User: Here is a starting design, an 86-residue minibinder against an IDEAL domain-containing protein from Bacillaceae.

Target: MDSKEYEKYIIENYQAQEKGMILLFAQWCINNNLEPKVLYKEAYPNQDENKVLEEVMELTVSKKEADEIDHYLLLDALQAYGNDDLAFIVAQYVEKMD

Starting binder: PSLQEKKEFLYEMMESLLANDPDYEVVIVIEDGERKGYVRKKGDDENKILLEEFDLMEKFLEEIKGRGNPFLYAVIKRLLKKLERQ

How does it sit on the target?

Advisor: All structures and binding outcomes here are computed, not measured. The binder uses its first and third helices to cover a mostly helical site. On helix 1, Lys6 and Phe9 lie against target Leu59, Phe9 and Met13 meet target Ala16, and Ser16 hydrogen-bonds to target Asn13.

On helix 3, Phe71 nestles among target Gly20, Met21, Leu24, Ala77 and Tyr81. Binder Ala74 and Val75 also cover target Leu24, while Arg78 stretches across target Leu23, Gln27 and Val61. Binder Lys77 and Arg85 form salt bridges with target Asp67 and Glu65, respectively. This design is the first template, meaning the best so far, from which each mutant is made and against which it is judged.

User: For binding to the target, is the p.Phe9His/p.Phe71Gln/p.Leu79Ile mutant an upgrade or a downgrade?

Advisor: A large predicted downgrade. Two phenylalanines that cover largely nonpolar target surface become more polar, and Leu79, beside target Leu23 and Leu59, changes its branching. No reliable bound arrangement emerges. Lost hydrophobic contact is a plausible cause, but no single replacement can be blamed.

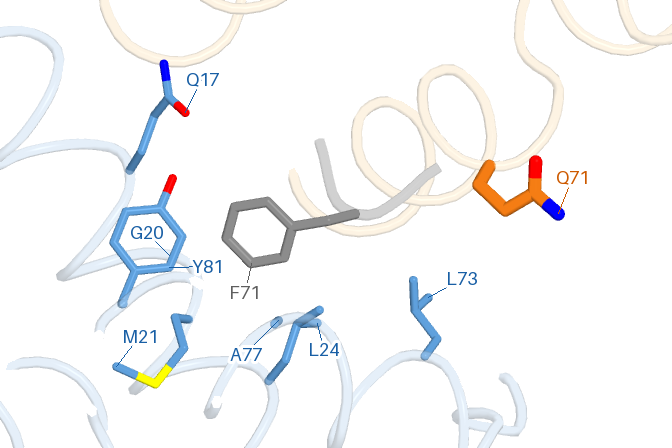
The p.Phe71Gln replacement overlaid on the template's pose near target Met21, Leu24 and Tyr81, with the old side chain gray, the new one orange and target residues blue. Dashes in these pictures mark polar contacts in a single prediction; the discussion ignores those that don't recur across predictions.

User: Is it correct to say that p.Ala74Ser outperforms the template?

Advisor: No, it is predicted to underperform by a wide margin. The alanine's methyl group rests against target Leu24, and with serine the binder cannot be placed with confidence. A hydroxyl is probably costly to bury beside a leucine side chain, which offers no hydrogen bond.

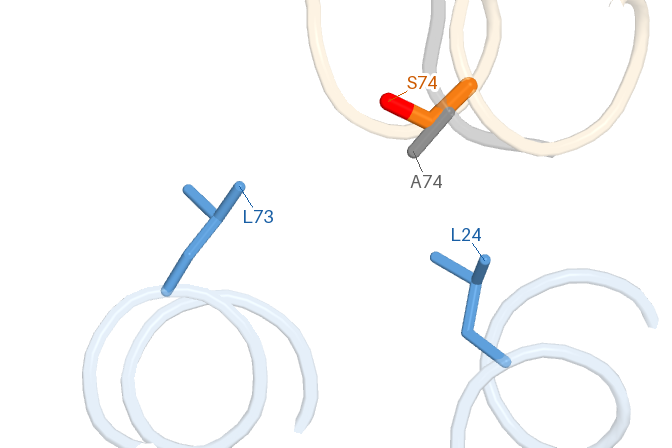
The p.Ala74Ser replacement with target Leu24 and Leu73.

User: Does p.Phe71Leu/p.Val75Ser/p.Arg78Ser tend to improve or spoil binding?

Advisor: It tends to spoil predicted binding. Leu71 keeps the phenylalanine's neighbours, but Ser75 gives up target Leu24 while gaining a hydrogen bond to the backbone of target Gly20. Ser78 only grazes target Gln27, and helix 1 loses contacts with target Ala16 and Gln17. The new bond apparently cannot make up for the surface these smaller side chains leave uncovered.

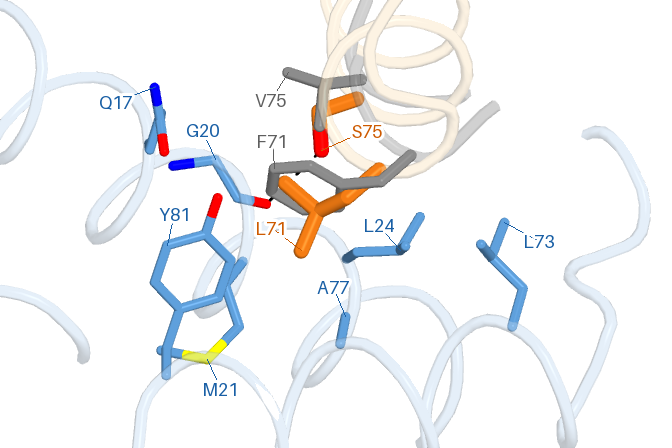
The p.Phe71Leu/p.Val75Ser replacements with target Gly20, Met21, Leu24 and Tyr81.

User: Would you expect p.Phe9Leu/p.Phe71Asp/p.Lys77Arg to help this binder engage the target?

Advisor: No, it is expected to hinder engagement severely, and the modelled complex is too uncertain to read. Leu9 stays hydrophobic and Arg77 stays positive, so my main suspect is Asp71, which brings a charge to the nonpolar patch around target Met21 and Leu24.

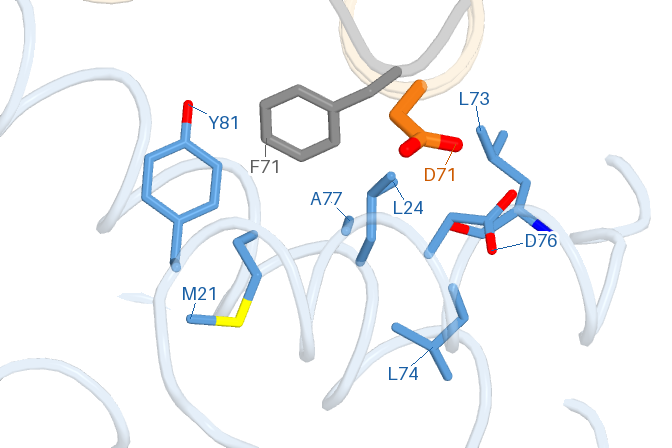
The p.Phe71Asp replacement overlaid on the template's pose, with target Met21, Leu24, Asp76 and Tyr81.

User: Would you keep the p.Lys6Val/p.Phe9Asp/p.Arg85His mutant or drop it?

Advisor: Drop it; predicted binding suffers greatly, and the binder finds no convincing position. In the template, Lys6 and Phe9 cover target Leu59, and Arg85 pairs with target Glu65. Aspartate probably suits that leucine poorly, and mostly neutral histidine is a weak substitute in a salt bridge.

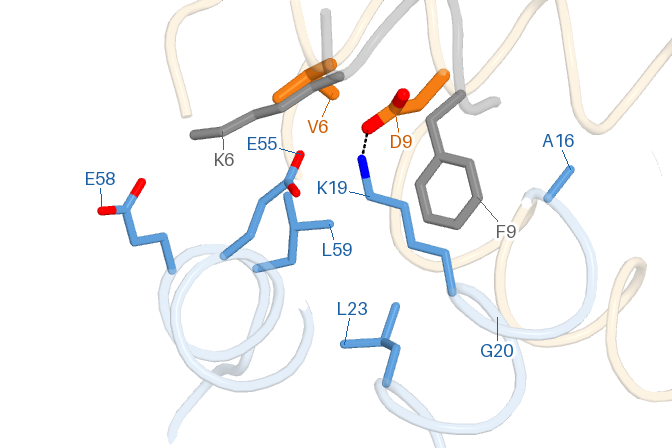
The p.Lys6Val/p.Phe9Asp replacements with target Ala16, Lys19, Glu58 and Leu59.

User: Is p.Lys6Met an upgrade or a downgrade?

Advisor: A predicted upgrade. Methionine leans on target Leu59 just as lysine does, and a similarly long but uncharged side chain plausibly makes a better partner for leucine. The gain comes even though binder Phe9 loses target Ala16 and binder Lys82 loses its hydrogen bond to the backbone of target Thr60. This mutant becomes the template, carrying Met6 forward.

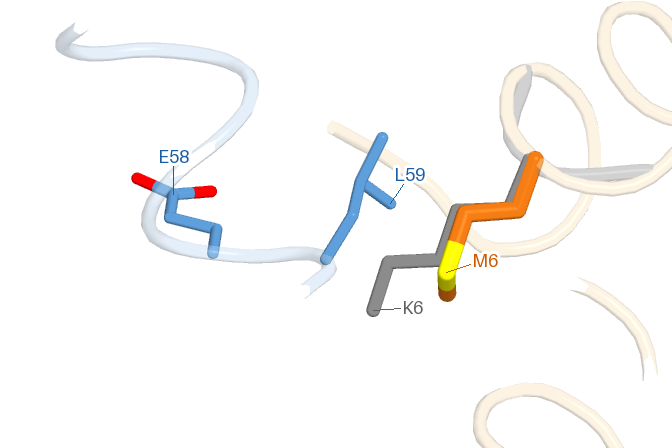
The p.Lys6Met replacement with target Glu58 and Leu59.

User: With Met6 in place, is it correct that p.Ala74Ser outperforms the template?

Advisor: No, its computed binding again falls far short. This time Ser74 can be placed, and it touches target Leu24 as alanine does. The contacts alone therefore don't explain the loss, though both results fit a penalty for burying a polar group.

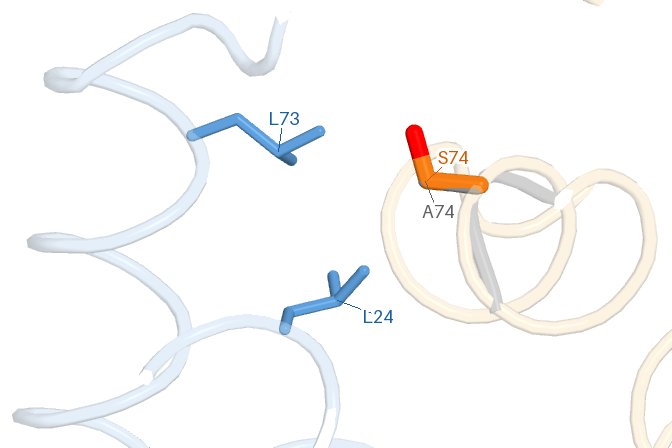
The p.Ala74Ser replacement in the Met6 template, with target Leu24 and Leu73.

User: Does p.Phe9Glu tend to improve binding or spoil it?

Advisor: It spoils predicted binding badly. In this template the ring lies against target Lys19, Gly20 and Leu59, whereas the glutamate mutant has no dependable pose. As a lone replacement, it shows that position 9 matters in its own right. Hydrophobic cover seems worth more here than a possible charge pair with target Lys19.

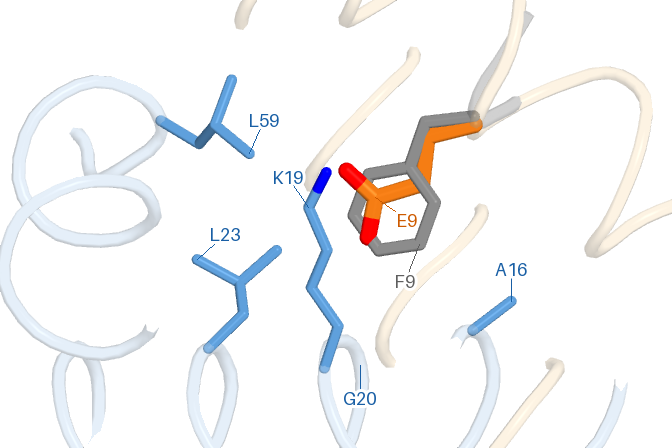
The p.Phe9Glu replacement overlaid on the template's pose, with target Lys19, Gly20 and Leu59.

User: Would you expect p.Pro1Met/p.Asn20Asp/p.Arg85Lys to help?

Advisor: No, modelled engagement seems unaffected. Met1 keeps proline's contacts with target Glu55 and Leu59 and hydrogen-bonds through its backbone to target Glu58. Binder position 20 is in a loop with no lasting target contact either way. Lys85 touches target Glu65 without the salt bridge, while Arg78 gains a hydrogen bond to the backbone of target Leu59. The template stays.

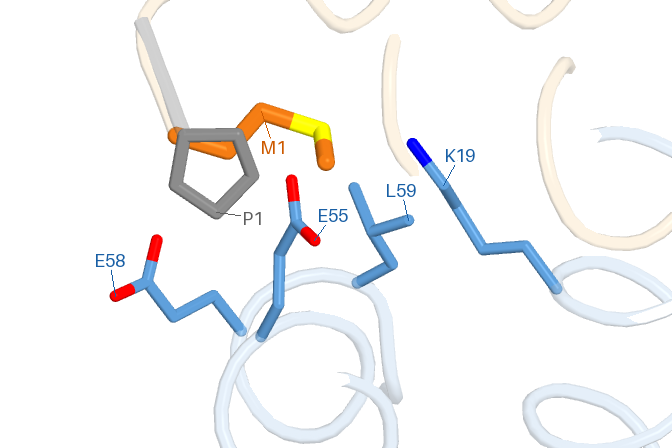
The p.Pro1Met replacement with target Glu55, Glu58 and Leu59.

User: Would you keep or drop p.Ser16Tyr/p.Val75Asn/p.Lys81Ile?

Advisor: Drop it; computed binding falls steeply, leaving no trustworthy structure. Tyrosine may be too bulky where Ser16 bonds to target Asn13, and Asn75 brings a polar amide to where valine covers target Gly20 and Leu24. Lys81 only brushes target Val61 and Glu65, so its replacement seems a less likely cause.

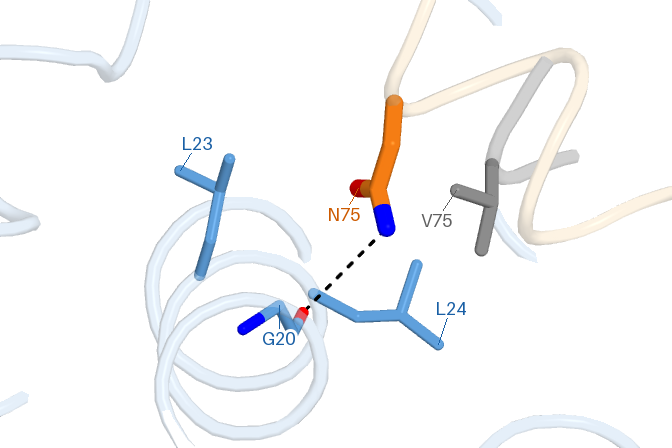
The p.Val75Asn replacement with target Gly20, Leu23 and Leu24.

User: Is p.Phe71Ile/p.Ala74Leu/p.Arg85Lys an upgrade or a downgrade?

Advisor: A downgrade in the predictions. Ile71 keeps target Leu24 and Ala77 and adds Leu73, but no longer reaches Gly20, Met21 or Tyr81. Leu74 still meets target Leu24, Lys85 retains the salt bridge, and binder Leu79 shifts from target Leu23 to Leu59. This suggests that position 71 needs the ring's reach as well as its hydrophobicity, although the other replacements may contribute.

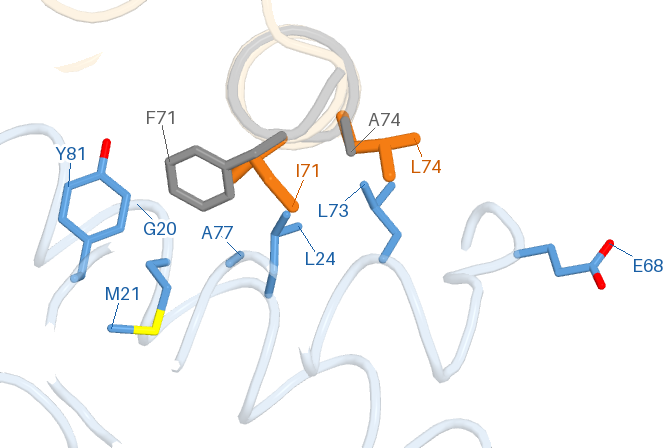
The p.Phe71Ile/p.Ala74Leu replacements with target Leu24, Leu73, Ala77 and Tyr81.

User: Is it fair to say that p.Phe9Glu/p.Phe71Asp/p.Arg85Leu outperforms the template?

Advisor: No, it is predicted to do far worse, with no credible docking arrangement. Both interface phenylalanines become acids, and leucine cannot form a salt bridge with target Glu65. Since p.Phe9Glu is already very damaging alone, this says little about the other two replacements.

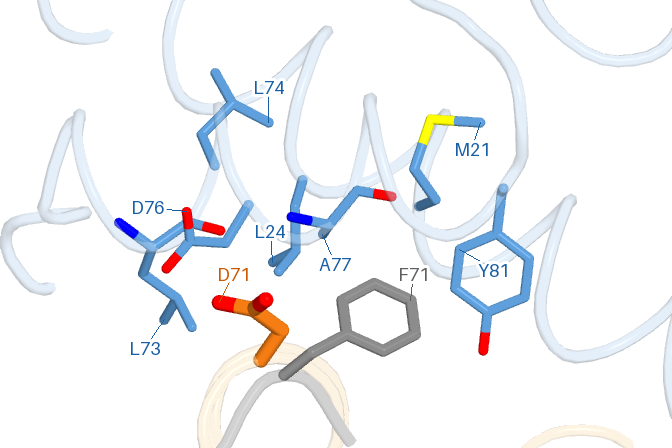
The p.Phe71Asp replacement superimposed on the template's pose, with target Leu24, Leu73, Ala77 and Tyr81.

User: Does p.Met13Phe/p.Phe71Trp/p.Lys77His tend to improve or spoil binding?

Advisor: It is predicted to spoil it severely, and the new contacts cannot be assigned reliably. Larger rings may crowd the places where Met13 meets target Ala16 and Gln17 and where Phe71 fits against target Gly20 and Tyr81. Histidine probably also weakens the pairing with target Asp67. These effects cannot be separated here.

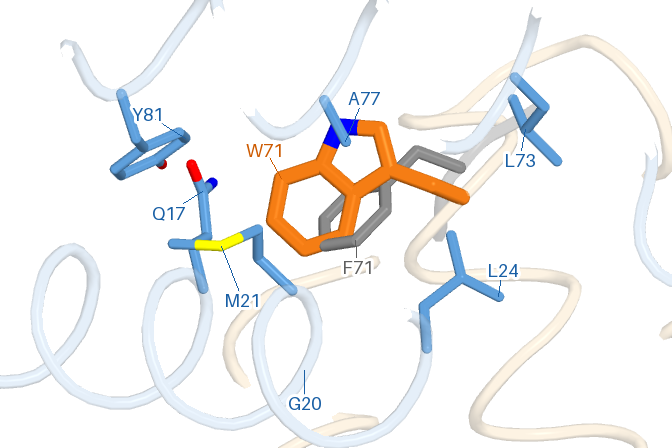
The p.Phe71Trp replacement with target Gly20, Met21, Leu24 and Tyr81.

User: Should p.Ser16Thr/p.Lys77Asn/p.Lys81Leu help the binder engage?

Advisor: No, it is expected to hinder engagement. Thr16 keeps the hydrogen bond to target Asn13 and adds contact with target Gln17, and Leu81 settles against target Val61. However, Asn77 loses the salt bridge to target Asp67, and binder Leu72 and Arg78 part from target Gln17 and Leu23, respectively. The missing charge pair is a reasonable, though unproven, explanation.

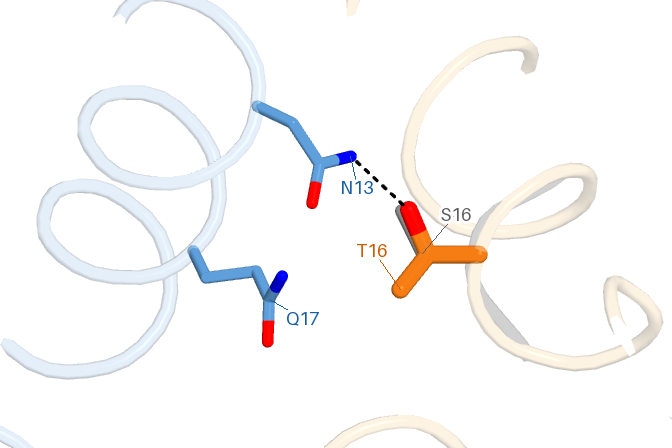
The p.Ser16Thr replacement with target Asn13 and Gln17.

User: Would you keep p.Pro1His/p.Met13Thr/p.Lys82Tyr or drop it?

Advisor: Drop it; predicted binding is much poorer and the binder's placement is uncertain. In the template, Lys82 hydrogen-bonds to the backbone of target Glu58 and lies along target Leu59 and Val61, a double role that tyrosine may not fill. Pro1's contacts around target Glu58 and Met13's around target Ala16 are also at stake, so the cause remains open.

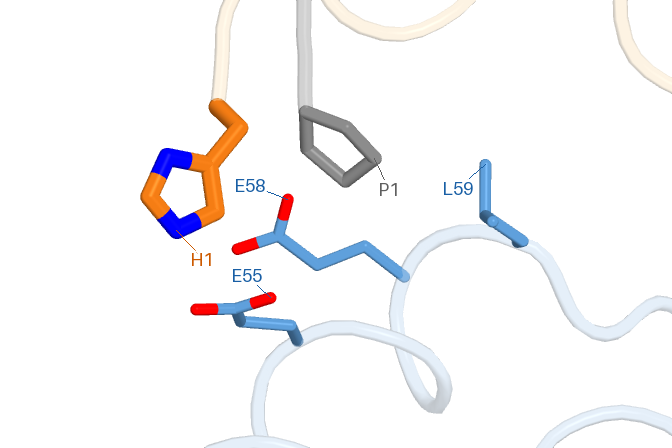
The p.Pro1His replacement with target Glu55, Glu58 and Leu59.

User: Is p.Pro70Ile an upgrade or a downgrade?

Advisor: A large computed downgrade. Both residues touch target Leu73, so the contacts offer no explanation. Proline's constrained backbone may help set the beginning of helix 3 and position the neighbouring Phe71.

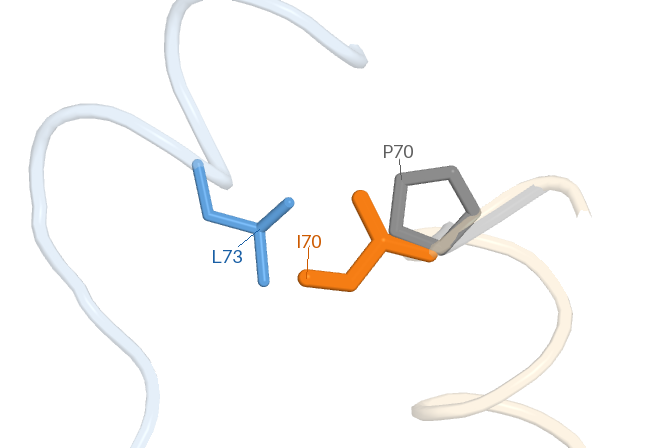
The p.Pro70Ile replacement with target Leu73.

User: Is it correct to say that p.Met13Leu/p.Arg78Ile/p.Arg85Lys outperforms the template?

Advisor: Yes, it is predicted to outperform it by a wide margin. Ile78 keeps target Leu23 and Gln27 while letting go of Val61, Leu13 only skims target Ala16, and Lys85 both lies against target Glu65 and forms the salt bridge. Binder Phe9 regains target Ala16 and Ser16 gains target Gln17, although binder Leu72, Ala74 and Leu79 lose contacts.

A compact hydrophobic residue plausibly suits target Leu23 better than charged arginine does, but the three replacements arrive together. All are carried into the new template.

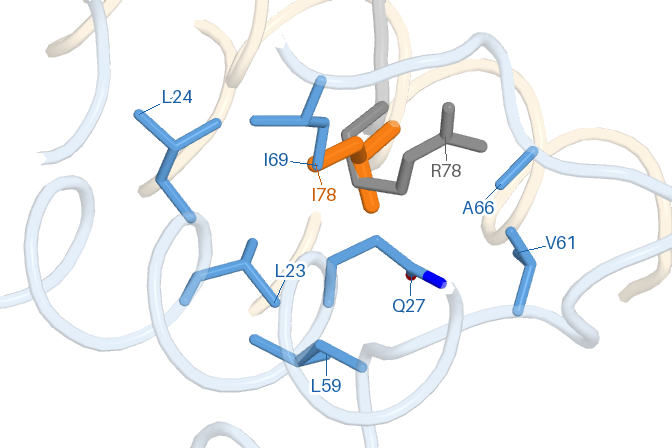
The p.Arg78Ile replacement with target Leu23, Gln27 and Val61.

User: Does the reversal p.Leu13Met tend to improve or spoil binding?

Advisor: In the predictions it seems to do neither. Met13 again meets target Ala16 and Gln17, and binder Leu72 and Leu79 recover target Gln17 and Leu23, while Val75 loses target Leu24. The preceding gain therefore appears to come from Ile78, Lys85 or both. Ile78 is likelier, since Lys85 also occurs in mutants that bring no improvement. The template keeps Leu13.

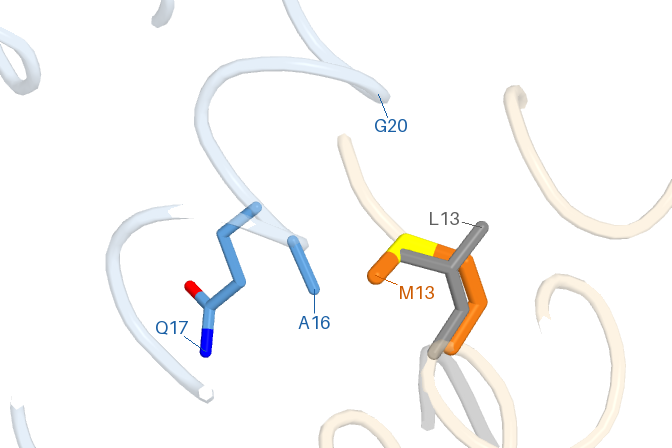
The p.Leu13Met replacement with target Ala16, Gln17 and Gly20.

User: Which design is best overall?

Advisor: The p.Lys6Met/p.Met13Leu/p.Arg78Ile/p.Arg85Lys mutant, which has a confidently modelled interface and far better predicted binding than the starting design.

Final binder: PSLQEMKEFLYELMESLLANDPDYEVVIVIEDGERKGYVRKKGDDENKILLEEFDLMEKFLEEIKGRGNPFLYAVIKILLKKLEKQ

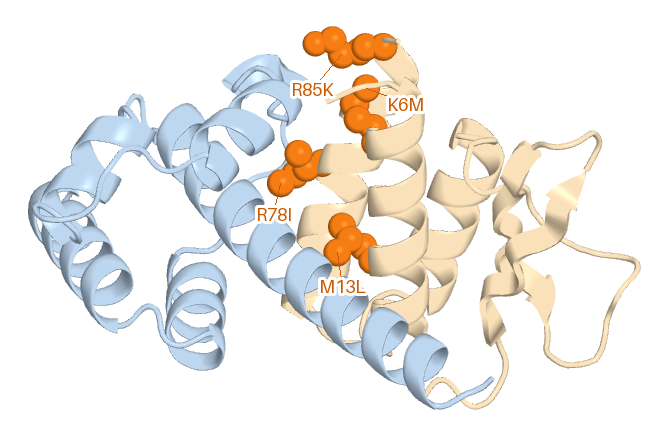
The whole final complex, with the target pale blue, the binder pale orange and side chains that differ from the start as orange spheres.

User: What does this target want from a binder?

Advisor: The predictions favor a closely fitted hydrophobic face built around two phenylalanines: Phe9 against target Ala16, Lys19 and Leu59, and Phe71 among target Gly20, Met21, Leu24, Ala77 and Tyr81. Around them, they favor methionine at binder position 6 beside target Leu59, proline at 70, alanine at 74, valine at 75 and probably isoleucine at 78 beside target Leu23. Position 13 accepts leucine or methionine.

The best design also keeps polar partners around that face: Ser16 for target Asn13 and Gln17, Lys82 for the backbone of target Glu58, and positive side chains at 77 and 85 for target Asp67 and Glu65.

The clearest things to avoid, each seen alone, are glutamate at binder position 9, serine at 74 and isoleucine at 70. Combined mutants also argue, less directly, against replacing Phe71, making position 75 polar or removing the charge at 77. Matching each side chain to the surface beneath it appears to matter more than adding contacts.